Designing a minibinder against an SGNH domain protein from Caenorhabditis remanei

A tryptophan on a helix is the landmark of this site, offering a broad aromatic surface near a strand with which a binder can pair. It belongs to an SGNH domain-containing protein from Caenorhabditis remanei, of which the sequence here may be one domain. All structures and binding effects below are computed estimates that only experiments could confirm.

Target sequence: MKAQMLKFISNIKYKMYILDAFPAIDRWKIPRIGFMMRNGTDPVAIDNMLVRRTSDYFMSRKRYAQLLKDCGEKCIMIDYVPEFYKRSTNTFRTFDKKGFSYFTTEMHLTPHGIEKIRHIWKDICGKLQN

Starting minibinder, 86 residues: HRREVEIDISLRLDVPFANIVILLELSNGDPLIIMIDPNGDPEILEVDKNGDMDIVDPKDILEKEVEIENNPDGVDIHIRLRLYIH

That tryptophan is the target's Trp121. Every substitution is in the binder, and each trial is compared with the reference, the best design up to that point.

Trial 1. D52Q comes out behind in the prediction. The binder's Asp52, on strand 5, only grazes the target's Arg118, yet with glutamine there is no reliably placed complex. Losing a negative charge near the arginine may matter, though so faint a contact explains little.

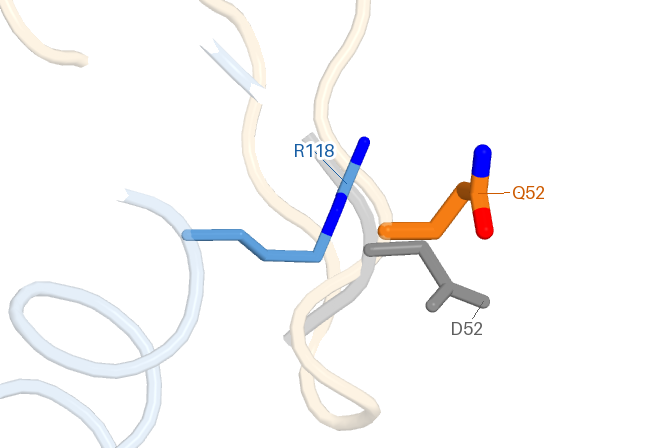
D52Q beside the target's Arg118, with the old side chain gray, the new one orange and target residues blue. In every panel, a dashed line is a polar contact in that particular model; a bond that most other predictions lack is treated as absent in the text.

Trial 2. A18P/S27D is predicted to diminish binding greatly, leaving the binder's position uncertain. Both sit in binder loops, where Ala18 rests against the target's Tyr64 and Ser27 has no lasting contact. Proline restricts the backbone and might distort its loop, but the aspartate cannot be cleared.

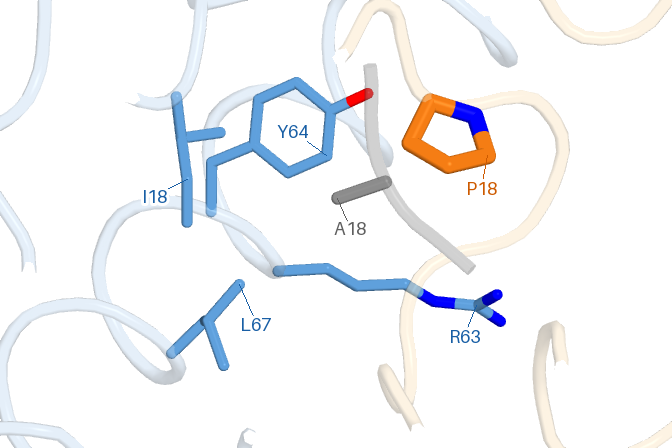
A18P with the target's Ile18, Arg63, Tyr64 and Leu67.

Trial 3. L11A/V21Y is computed to be highly unfavorable, and no convincing complex forms. Leu11, on binder strand 1, lies against the target's Tyr14. Val21, on strand 2, pairs its backbone with the target's Tyr17 and packs against Leu19 and Trp121. Alanine removes hydrophobic surface, while tyrosine may overfill a snug space.

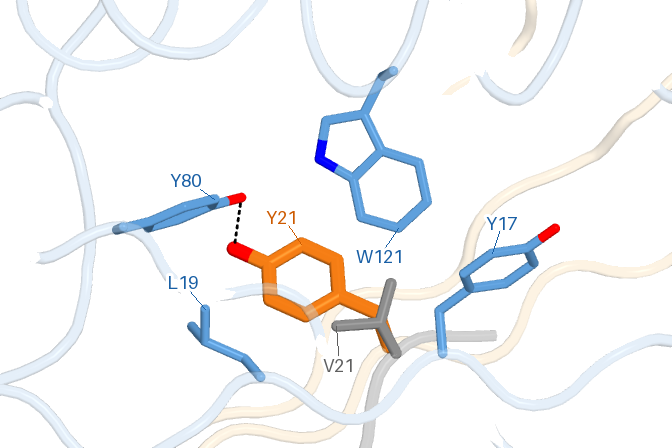
V21Y with the target's Tyr17, Leu19, Tyr80 and Trp121.

Trial 4. For P16I/N39F, the predicted effect is strongly negative, with no dependable binding arrangement. The binder's Pro16 has no steady partner, and its Asn39 merely brushes the target's Glu106. Contacts do not explain this result; both residues may help shape their loops.

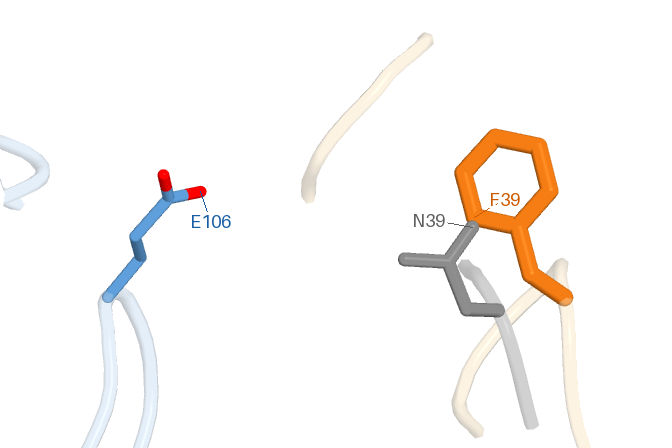
N39F near the target's Glu106.

Trial 5. E4L/E43Q comes out ahead in the prediction and becomes the reference. On binder strand 1, Leu4 lightly touches the target's Met5 and Leu6, where glutamate had no stable contact. On strand 4, Gln43 keeps the glutamate's packing on the target's His108 and its hydrogen bond to the Leu109 backbone. Either the added hydrophobic surface or a lower cost of burying a neutral side chain could be responsible.

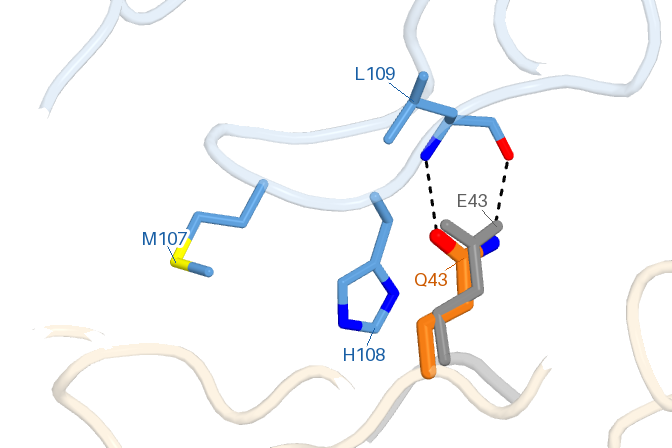
E43Q with the target's Met107, His108 and Leu109.

Trial 6. L24R/M35E is far inferior by the score, and the model cannot place it with confidence. The binder's Leu24, on strand 2, packs against the target's Tyr14, and its Met35, on strand 3, against Tyr80. Each substitution puts a charge into a nonpolar contact, where shedding water is probably costly.

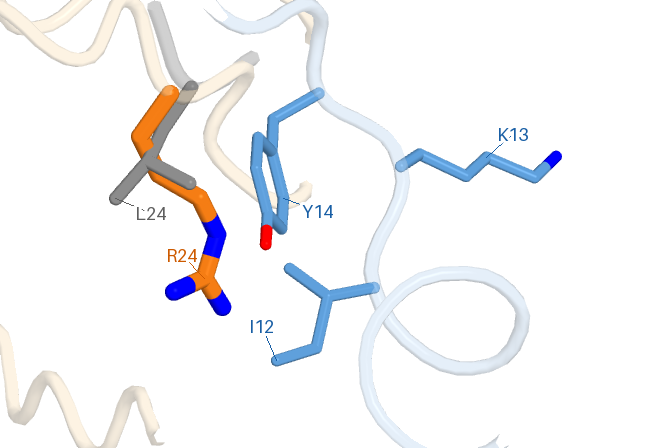
L24R with the target's Ile12, Lys13 and Tyr14.

Trial 7. M35Q is predicted to boost binding and is carried forward. Glutamine retains the packing on the target's Tyr80 and adds hydrogen bonds to that residue and to the Met107 backbone. Elsewhere, the binder's Asp52 gains a salt bridge with the target's Arg118. A neutral amide seems well suited here: it has roughly methionine's reach and, unlike the glutamate of trial 6, can donate hydrogen bonds.

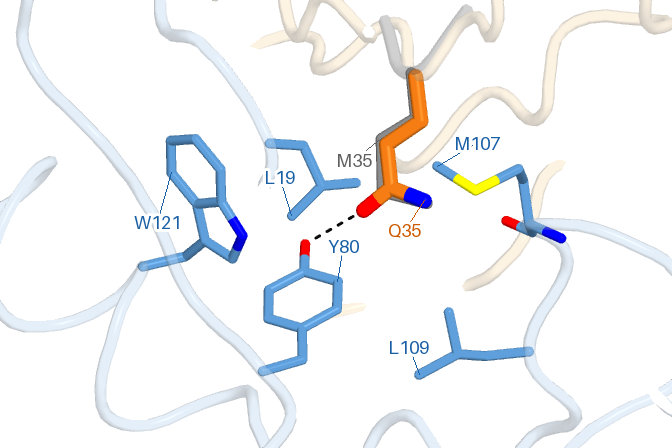
M35Q among the target's Leu19, Tyr80, Met107, Leu109 and Trp121.

Trial 8. With I9L/L11I, the predicted effect is neutral, so the reference stays. On binder strand 1, position 9 picks up packing on the target's Tyr14, while position 11 gives it up and only skims Met16. One contact appears to replace the other.

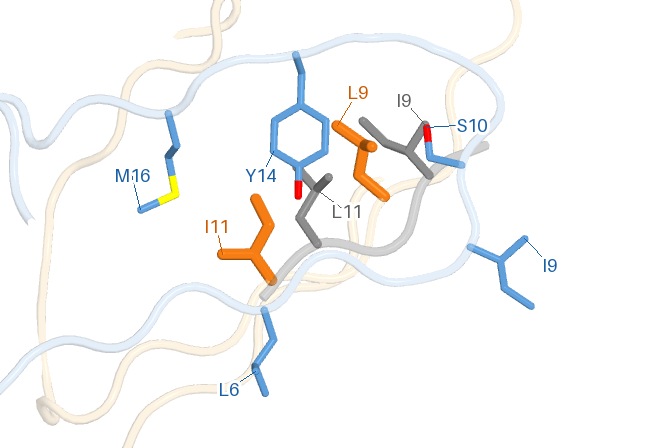
I9L/L11I with the target's Leu6, Ile9, Ser10, Tyr14 and Met16.

Trial 9. N19R/I33Q falls far behind in the prediction, without a trustworthy pose. The binder's loop residue Asn19 hydrogen-bonds to the target's Leu19 backbone and to Tyr64, and packs against both and Met107. Arginine is probably too long to reproduce this network. Glutamine, meanwhile, puts a polar group where Ile33 of binder strand 3 meets the target's Trp121.

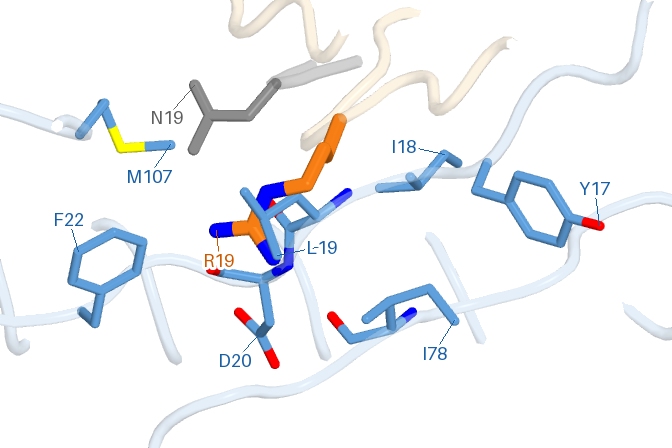
N19R, laid onto the earlier design's pose, with the target's Tyr17, Ile18, Leu19, Asp20 and Met107.

Trial 10. E6F/A18W is computed to be very unfavorable. The binder's Phe6 packs on the target's Phe8, where glutamate only grazed Met5. Its Trp18 trades alanine's partners, the target's Ile18 and Tyr64, for Ala21, Asp56, Tyr57, Met107 and the Phe22 backbone. However, the pose shifts, and the binder's Asn19 loses its backbone pairing with the target's Leu19. New contacts may be poor compensation for disturbing established ones.

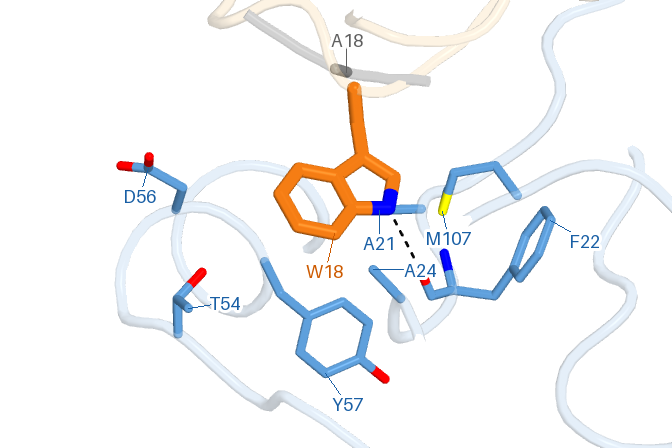
A18W, with the old binder laid onto the new pose, near the target's Ala21, Phe22, Asp56, Tyr57 and Met107.

Trial 11. V21I/Q43N is predicted to diminish binding sharply, and its placement becomes unreliable. Isoleucine adds a carbon where the binder's Val21 meets the target's Leu19 and Trp121. Asparagine removes one where its Gln43 reaches the target's Leu109 backbone. Crowding at the first site would fit trial 3, but lost reach at the second is also plausible.

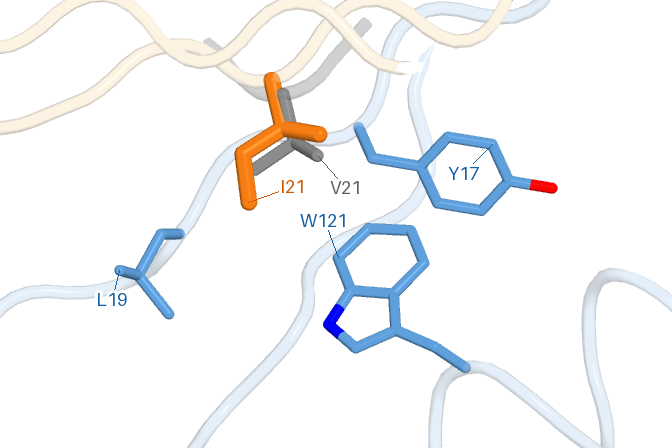
V21I with the target's Tyr17, Leu19 and Trp121.

Trial 12. The predicted effect of N19L/L45Q is severely negative, and no well-defined complex emerges. Leucine is near the size of the binder's Asn19 but cannot make side-chain hydrogen bonds. Glutamine replaces the nonpolar contact between Leu45, on binder strand 4, and the target's Ile114. As in trial 9, the role of position 19 is not isolated.

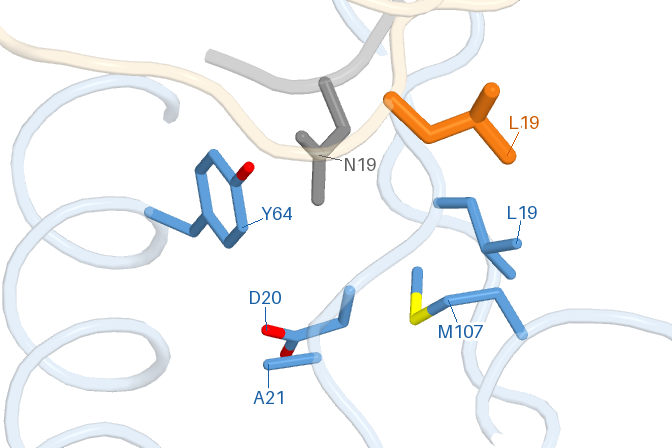
N19L with the target's Leu19, Asp20, Ala21, Tyr64 and Met107.

Trial 13. M53L comes out level in the prediction and is not kept. On binder strand 5, leucine preserves packing on the target's Arg118 and Trp121, adding contact with Ile114 and a backbone hydrogen bond to Arg118. The binder's Asn19 loses a hydrogen bond to the target's Leu19 backbone. Either hydrophobic side chain seems adequate.

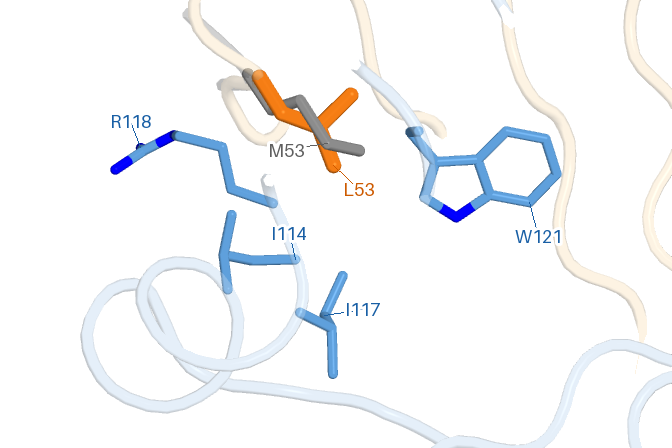
M53L with the target's Ile114, Ile117, Arg118 and Trp121.

Trial 14. D41V/D52S is markedly inferior by the score. In a binder loop, Val41 keeps the backbone hydrogen bond to the target's His108 and adds packing there. Ser52, however, cannot form the salt bridge with the target's Arg118, and the binder's Asn19 loses a hydrogen bond to the target's Tyr64. Together with trial 1, this suggests that the charge at position 52 matters.

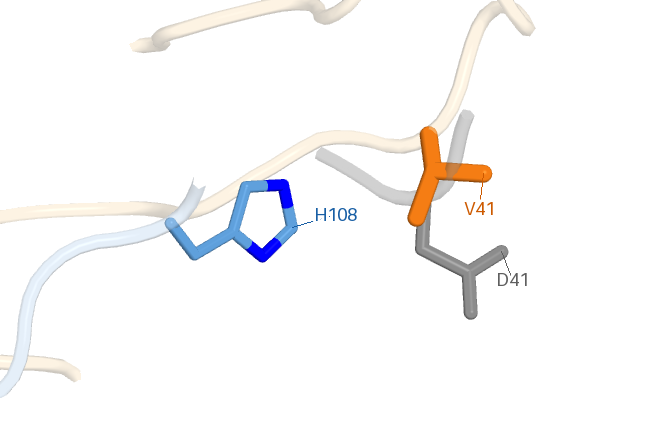
D41V beside the target's His108.

Trial 15. P31F/I33L is computed to be favorable and becomes the reference. On binder strand 3, Phe31 extends proline's contact with the target's Cys125 to Leu128 and Gln129, while Leu33 stays against Trp121. The binder's Leu23 also gains packing on that tryptophan, although its Asn19 loses a hydrogen bond to the target's Leu19 backbone. Fuller coverage of the helix is a likely explanation, with the credit undivided between the substitutions.

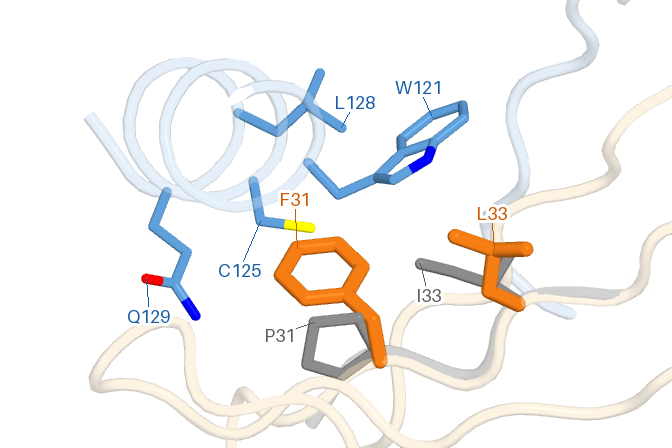
P31F/I33L with the target's Trp121, Cys125, Leu128 and Gln129.

Trial 16. P38E leaves predicted binding essentially unchanged and is set aside. The binder's loop proline has no regular partner, whereas glutamate forms a salt bridge with the target's Arg63 and both hydrogen-bonds to and packs on Tyr64. Contacts between binder strand 1 and the target's Gln4 and Met5 disappear, perhaps offsetting the gain.

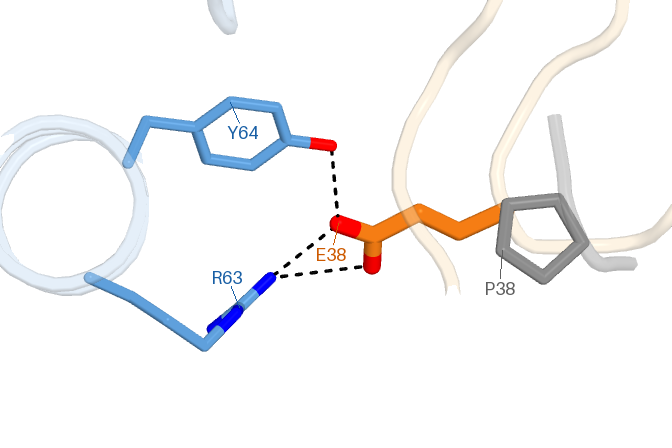
P38E with the target's Arg63 and Tyr64.

Trial 17. G29W/F31W ties with the reference by the score and is not adopted. On binder strand 3, Trp29 scarcely meets the target's Gln129, to which the glycine backbone was hydrogen-bonded. Trp31 still contacts the target's Cys125 and Gln129 but misses Leu128. The larger rings appear to add no useful packing.

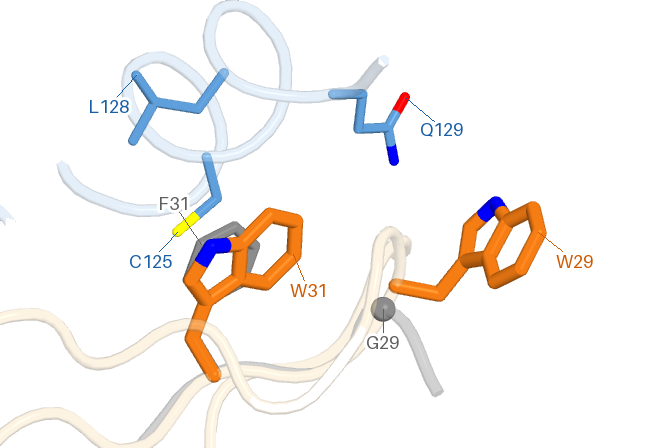
G29W/F31W with the target's Cys125, Leu128 and Gln129.

Trial 18. L23A comes out far behind in the prediction. On binder strand 2, Leu23 pairs its backbone with the target's Lys15 and packs against Tyr17, Trp121 and Cys125. Of these contacts, alanine keeps only Tyr17. This lone substitution suggests that leucine's bulk fills the space between the target's strand and helix and supports the backbone pairing.

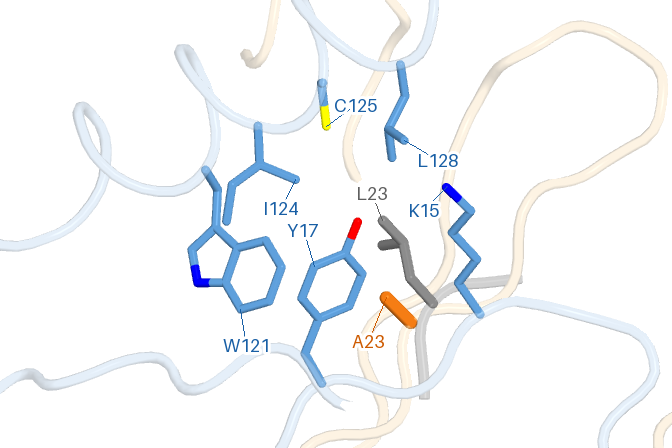
L23A with the target's Lys15, Tyr17, Trp121, Ile124, Cys125 and Leu128.

Trial 19. E6Q is computed to be neutral, and the reference stands. The binder's Glu6 pairs its backbone with the target's Leu6 and Phe8, whereas glutamine only brushes Phe8 and Ile9. The binder's Leu4 loses its backbone pairing too. These losses cost surprisingly little, hinting that this end of strand 1 contributes modestly.

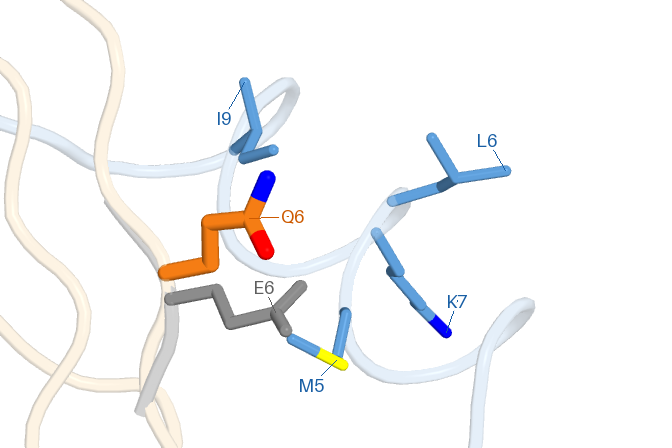
E6Q with the target's Met5, Leu6, Lys7 and Ile9.

The best design comes from trial 15 and carries E4L/P31F/I33L/M35Q/E43Q. It is predicted to bind far better than the starting design, with a confidently modelled interface.

Final sequence: HRRLVEIDISLRLDVPFANIVILLELSNGDFLLIQIDPNGDPQILEVDKNGDMDIVDPKDILEKEVEIENNPDGVDIHIRLRLYIH

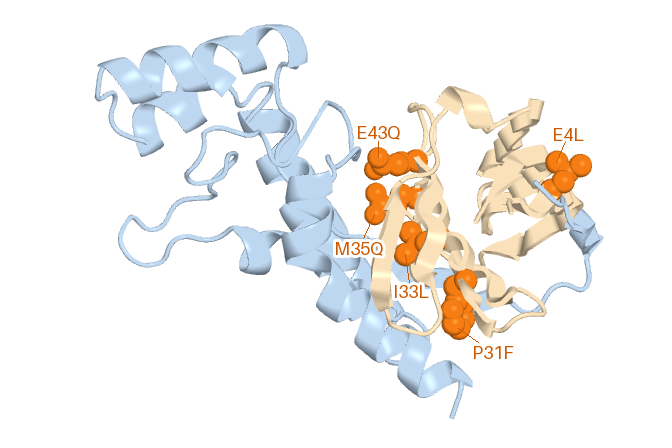
The final complex, with the target pale blue, the binder pale orange and side chains that differ from the start as orange spheres.

The predictions favor a binder that pairs strand 2 with the target's backbone from Lys13 to Tyr17 and covers the Trp121 helix with hydrophobic side chains. Leucine at binder position 23 has the clearest support, accompanied by a compact valine at 21, an aromatic ring at 31, leucine at 33 and 45, and methionine or leucine at 53.

Around this core, they favor well-placed polar groups on the binder: Gln35 for the target's Tyr80 and Met107, Asp52 for Arg118 and, less certainly, Asn19 for Tyr64 and Gln43 for the Leu109 backbone. They argue against shrinking the binder's Leu23 or neutralizing its Asp52. On the weaker evidence of paired substitutions, they also discourage extra bulk at binder positions 18 and 21, and charged or polar replacements at 24, 33 and 45.